The binder covers a mostly helical surface near the N-terminus of an IS1595 family transposase from Bacteroides, where aromatic and aliphatic side chains lie among charged ones. It is a 75-residue minibinder that presents two helices to this surface. All structures and binding outcomes here are computational predictions, and none comes from an assay.

Target sequence: MSIKIDKRAYMKLIKEDLDWLNKECPDGLEKEHIKAVLCKSIDLLYPAQLKDEKHKGVCPYCGSTKVVMFDADNDICNKCGKYFPGK

Starting binder: SPEIEKEKRFLREAIRRIMINFIFFTIITYQEILEMKNKGASEEAIEEKKKRFEEVSDEYKEILDKLFEALKELN

Edits are always to the binder. Each variant is compared with the baseline, the best design up to that point.

## Variant 1

The F25E/E32Q/I63V variant shows poorer predicted binding. It has no reliable pose, so only the old contacts can guide us. Binder Phe25 lies against target Tyr10, Ser41, Leu44 and Leu45, a largely nonpolar patch where a carboxylate is probably costly. The other edits remove the charge that pairs with target Lys7 and shorten a side chain resting on target His33, Ile34 and Val37.

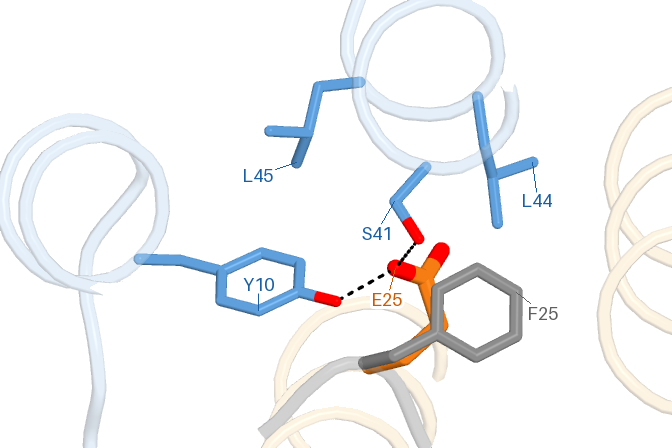
F25E with target Tyr10, Ser41, Leu44 and Leu45; in close-ups the old side chain is gray, the new one orange and the target's residues blue. These views use one predicted model apiece and draw its polar contacts as dashes; only those that persist from model to model count as bonds in the text.

## Variant 2

Provided R17N/F25S/E59S is present, the binder's hold is predicted to loosen greatly. The model settles on no dependable pose. Binder Arg17 and Glu59 give up their salt bridges to target Asp17 and Lys40, and serine is too small to replace the Phe25 ring. Any of these losses could matter.

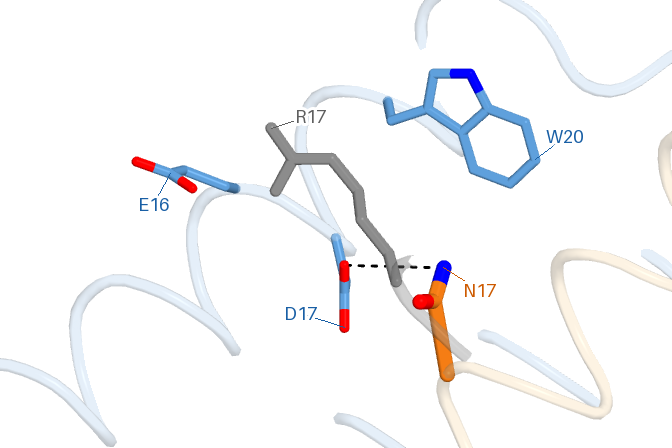
R17N with target Glu16, Asp17 and Trp20.

## Variant 3

Under the F10I/A70M variant, interaction with the target is predicted to be strongly favoured. Binder Ile10, in the first helix, keeps the phenylalanine's contact with target Trp20 but trades Glu24 and Cys25 for loop residues Pro26 and Leu29. In the second helix, Met70 grazes the same loop, and Leu67 gains target Glu30. A snugger fit around this loop may explain the gain. Both edits enter the baseline.

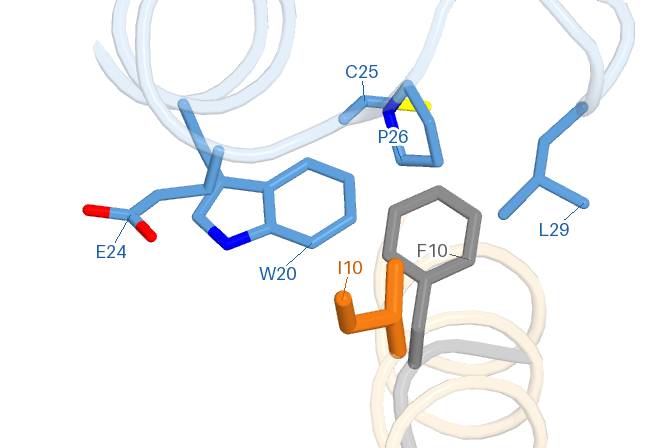
F10I with target Trp20, Glu24, Cys25, Pro26 and Leu29.

## Variant 4

The I18V/E32S/K49Y variant shows better predicted binding. Binder Val18 still meets target Ile34, and Tyr49, like the lysine, lies on target Leu44 and hydrogen-bonds to its backbone. Ser32 forfeits the salt bridge to target Lys7, while binder Leu67 picks up target Leu29. The ring may cover Leu44 better, though the contacts leave the cause open. All three edits are carried forward.

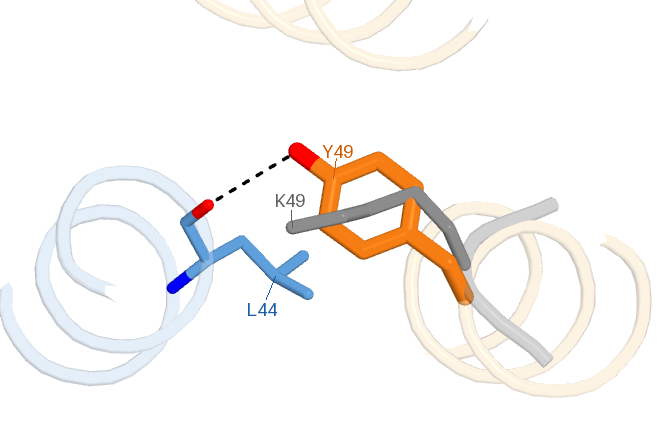
K49Y with target Leu44.

## Variant 5

With F25Y/I63G present, the modelled hold loosens sharply. Binder Tyr25 keeps the phenylalanine's partners, whereas Gly63 abandons target Ile34 and Val37 and only brushes His33. Glycine also tends to destabilise helices, making it the likelier culprit, although the added hydroxyl may share the blame.

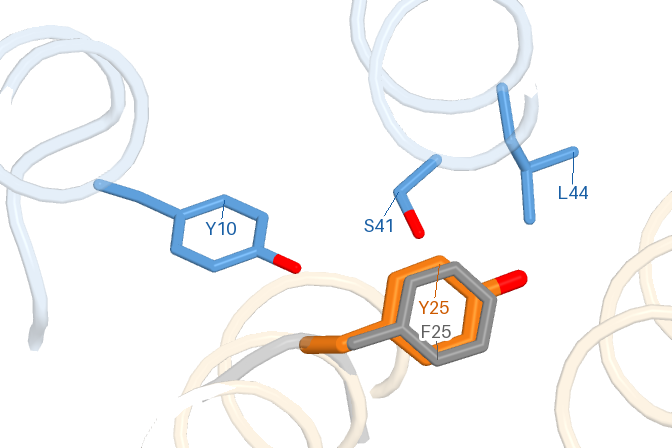
F25Y with target Tyr10, Ser41 and Leu44.

## Variant 6

Under F25M/K66N, the predicted interaction is essentially unaffected. Binder Met25 reaches the same target Tyr10, Ser41 and Leu44, suggesting that nonpolar bulk can serve without a ring. Asn66 replaces the salt bridge to target Glu30 with a hydrogen bond. The baseline stays.

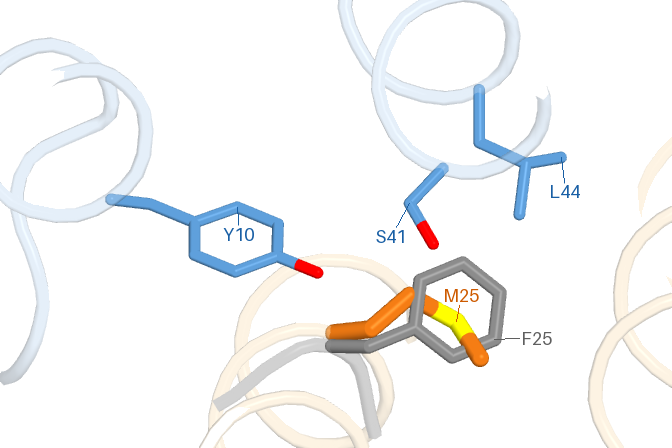
F25M with target Tyr10, Ser41 and Leu44.

## Variant 7

The N21Y/Y60F variant shows poorer computed binding. In the baseline, binder Asn21 and Tyr60 both hydrogen-bond to target Tyr10. Tyr21 keeps a bond to target Asp17 but leaves Tyr10, and Phe60 lacks the hydroxyl that bonds to target Tyr10 and Ser41. Losing both links to Tyr10 may be the cost, or the larger residue at 21 may fit badly.

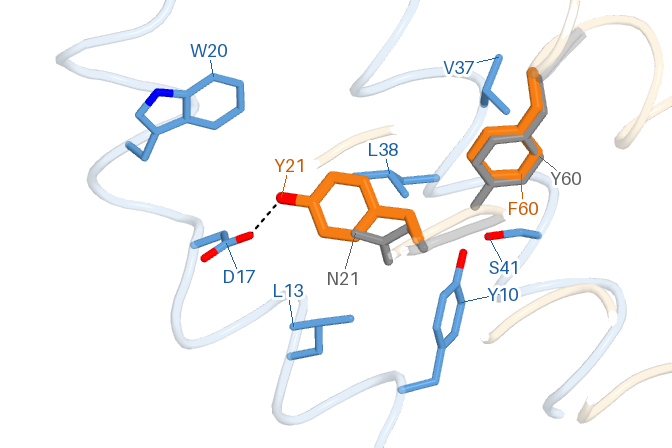
N21Y and Y60F with target Tyr10, Leu13, Asp17, Trp20, Val37, Leu38 and Ser41.

## Variant 8

Provided R17W/V18Y/I28Y is present, the hold is expected to weaken greatly. No trustworthy pose emerges. Large rings replace the binder's arginine on target Asp17 and Trp20, its valine on Ile34, and its isoleucine among Ile5, Lys7, Tyr10 and Leu45. Crowding is plausible, and the arginine's salt bridge is also forfeited.

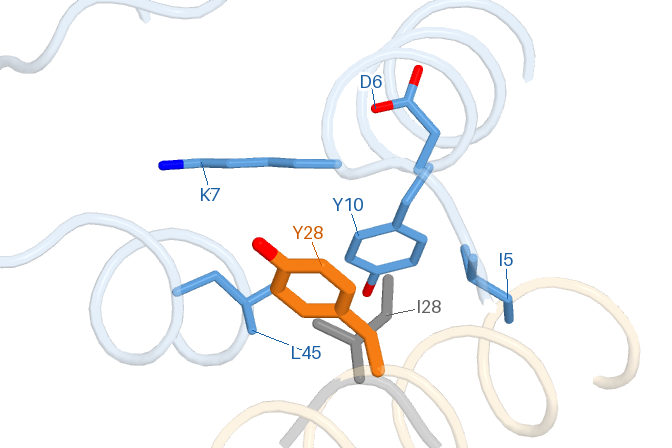
I28Y with target Ile5, Asp6, Lys7, Tyr10 and Leu45.

## Variant 9

Under N21L/Q31W, the modelled interaction is about the same. Binder Leu21 loses the side-chain hydrogen bonds to target Tyr10 and Asp17 but keeps the backbone bond to Tyr10 and adds packing against Leu13 and Ile14, which may compensate. Trp31 stays on target Lys4 and drops the bond to the Ile5 backbone. Neither edit is kept.

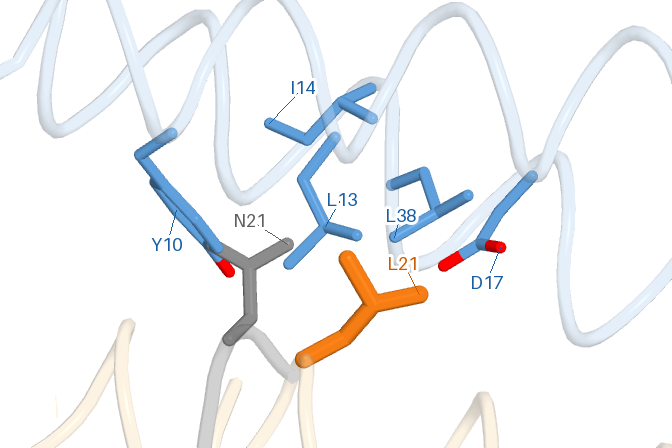
N21L with target Tyr10, Leu13, Ile14, Asp17 and Leu38.

## Variant 10

The V18I/Y49K variant shows poorer predicted binding. It restores two starting residues while keeping binder Ser32, so Val18, Tyr49 or both appear to contribute to the earlier gain. Their direct partners, target Ile34 and Leu44, are unchanged. Elsewhere, binder Asn21 loses its backbone bond to target Tyr10 and Leu67 leaves target Leu29, hinting at a small shift in seating.

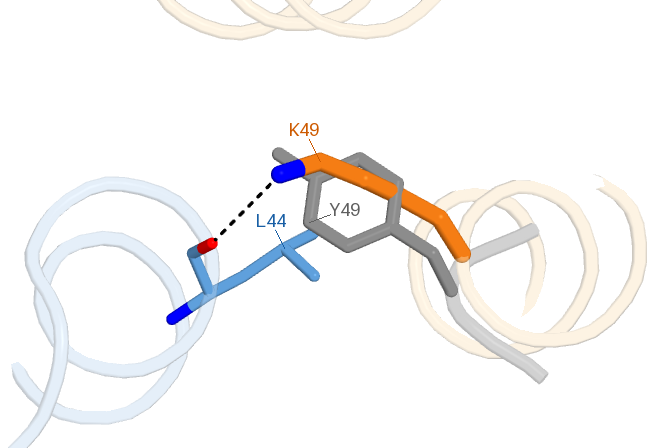
Y49K with target Leu44.

## Variant 11

With V18R/Y60F present, the predicted hold stays about level. Binder Phe60 again loses the hydroxyl's bonds, and Asn21 stops bonding to target Tyr10. Arg18, however, keeps target Ile34 and adds a salt bridge to Asp17. Either that bridge offsets the losses or those hydrogen bonds matter less than variant 7 suggests. The baseline is retained.

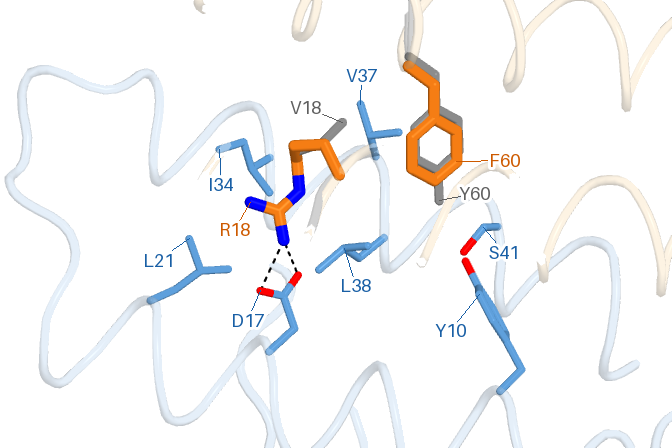
Y60F and V18R with target Tyr10, Asp17, Leu21, Ile34, Val37, Leu38 and Ser41.

## Variant 12

Under I20M/T29R/E62M, interaction is predicted to be disfavoured. Binder position 20 only skims target Leu13 with either residue, and Met62 loses a faint contact with target His33. The clearest change is at binder position 29, where threonine rests on target Leu44 and arginine finds no steady partner. A long, charged side chain may suit that nonpolar edge poorly.

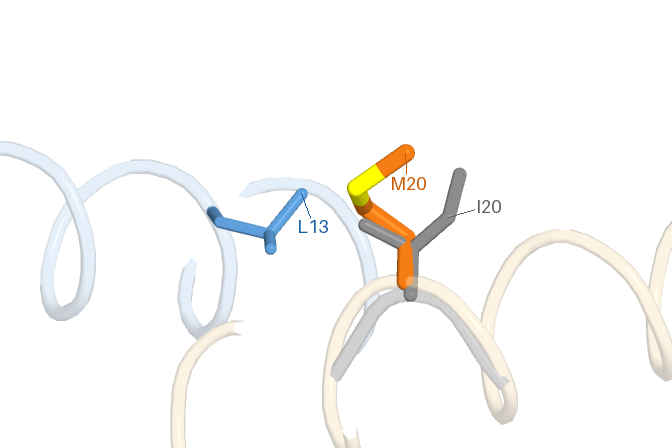
I20M with target Leu13.

## Variant 13

The E62Q/M70V variant shows essentially unchanged predicted binding. Binder position 62 remains at the fringe of target His33, and the shorter Val70 keeps only a light touch on target Leu29. Binder Ile10 also loses Leu29, so this rim seems to tolerate some slack. The edits are not adopted.

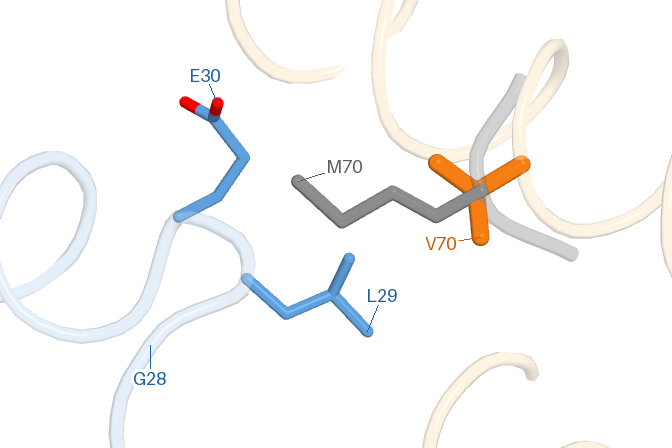
M70V with target Gly28, Leu29 and Glu30.

## Variant 14

Provided I28L/Q31R is present, the hold is predicted to tighten. Binder Leu28 keeps target Ile5, Lys7, Tyr10 and Leu45 and adds Asp6. Arg31 preserves the hydrogen bond to the target's Ile5 backbone but leaves Lys4. Binder Asn21, Phe24 and Thr29 gain target Leu13, Ala9 and Leu45 respectively, suggesting that the first helix sits more closely. Both edits join the baseline.

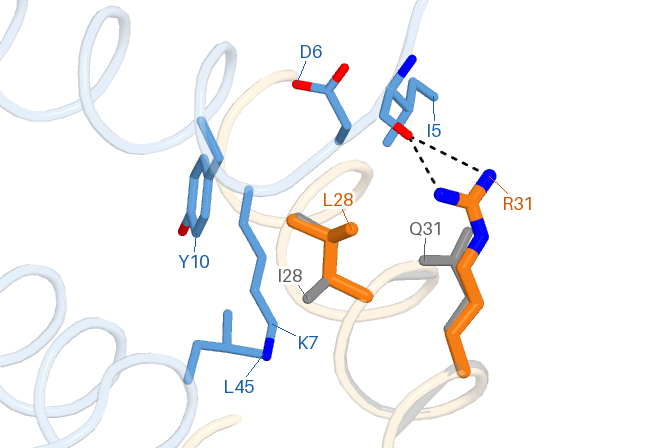
I28L and Q31R, with the old binder laid onto the new pose, beside target Ile5, Asp6, Lys7, Tyr10 and Leu45.

## Variant 15

Under R17M/A41S/I63V, the computed interaction is disfavoured. Binder Met17 still lies on target Asp17 and Trp20 and reaches Leu21, but cannot form the salt bridge. Val63 keeps target His33 while losing Ile34 and Val37. Ser41, in a binder loop, makes no steady contact, so the lost charge pair and thinner packing are the likelier causes.

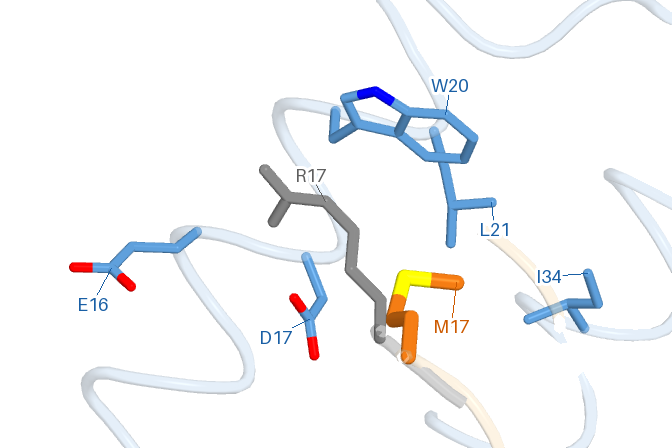
R17M with target Glu16, Asp17, Trp20, Leu21 and Ile34.

## Variant 16

The F24H/A45H variant shows much poorer predicted binding. Binder Phe24 spans target Ile5, Ala9, Tyr10 and Leu13, whereas His24 hydrogen-bonds to target Asp17 in a different pose. Binder position 45 has no steady contact before or after, so the more polar ring at 24 is the probable cause.

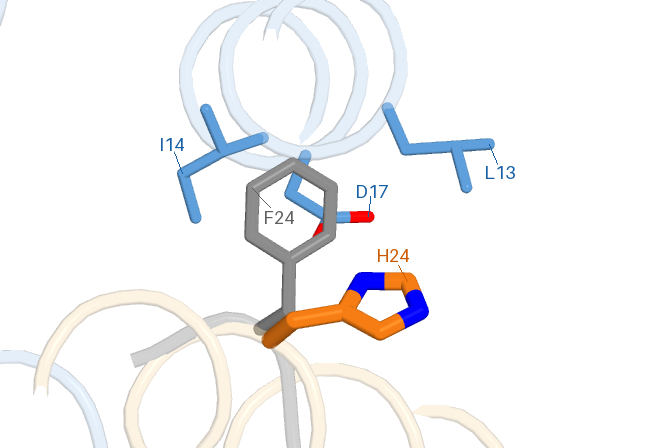
F24H, with the old binder laid onto the new pose, beside target Leu13, Ile14 and Asp17.

## Variant 17

With R31N/E62A/L67F present, the modelled hold is about the same. Binder Asn31 loses the bond to the target's Ile5 backbone, and Ala62 leaves target His33. Phe67 adds target Ile34 to Leu29 and Glu30. New contacts appear with the target's C-terminal region, while binder Ile10 loses target Trp20 and Leu29. Gains and losses may cancel, and the baseline stands.

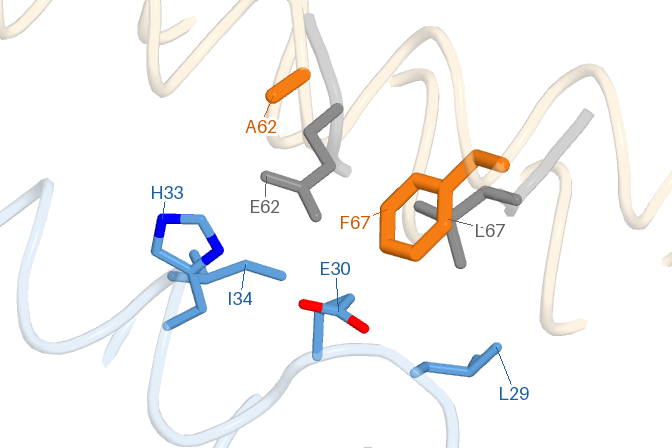
L67F and E62A with target Leu29, Glu30, His33 and Ile34.

## Variant 18

Under Y60R/K66R, interaction is predicted to be strongly disfavoured. Binder Arg60 still bonds to target Tyr10 and Ser41 and touches Val37, and Arg66 keeps the salt bridge to target Glu30. Binder Thr29 loses target Leu44 and Leu45, but the contacts hardly explain so large a drop. Burying a positive charge at position 60 is one possibility.

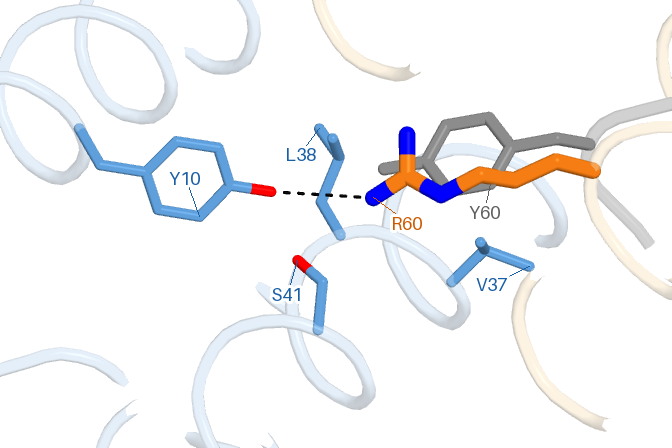
Y60R with target Tyr10, Val37, Leu38 and Ser41.

## What the target wants

The best design is variant 14, carrying F10I/I18V/I28L/Q31R/E32S/K49Y/A70M. It has a confident modelled interface and is predicted to bind far better than the start.

Final binder: SPEIEKEKRILREAIRRVMINFIFFTILTYRSILEMKNKGASEEAIEEYKKRFEEVSDEYKEILDKLFEMLKELN

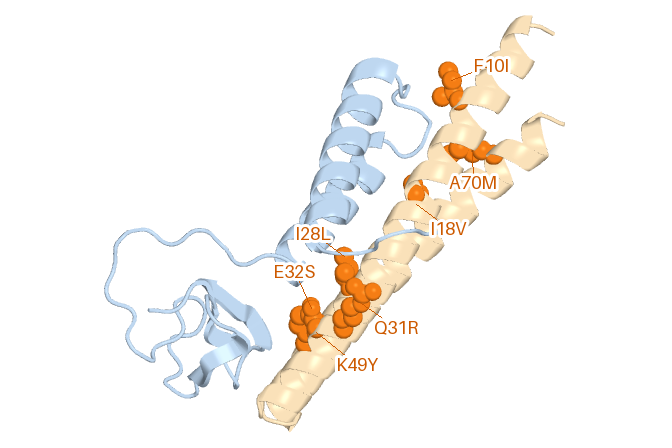
The final complex, with the target pale blue, the binder pale orange and side chains that differ from the start as orange spheres.

The predictions favour a nonpolar core around target Tyr10, built from binder Phe24, phenylalanine or methionine at 25, and Leu28. They also favour Ile63 against target Ile34 and Val37, and Ile10 and Leu67 against the Leu29 loop. Val18 on target Ile34 and Tyr49 on target Leu44 do better as a pair than the starting residues.

Among polar contacts, the predictions favour keeping binder Arg17 paired with target Asp17. Binder Asn21 and Tyr60 hydrogen-bond to target Tyr10, though leucine at 21 and phenylalanine at 60 are each tolerated in one combination. Binder positions 31, 62 and 70 look permissive.

The predictions argue against small polar or acidic residues at 25, histidine at 24, shortening 63, arginine at 29 or 60, and large rings at 17, 18 and 28 together. Every variant combines edits, so these preferences for single positions remain inferences.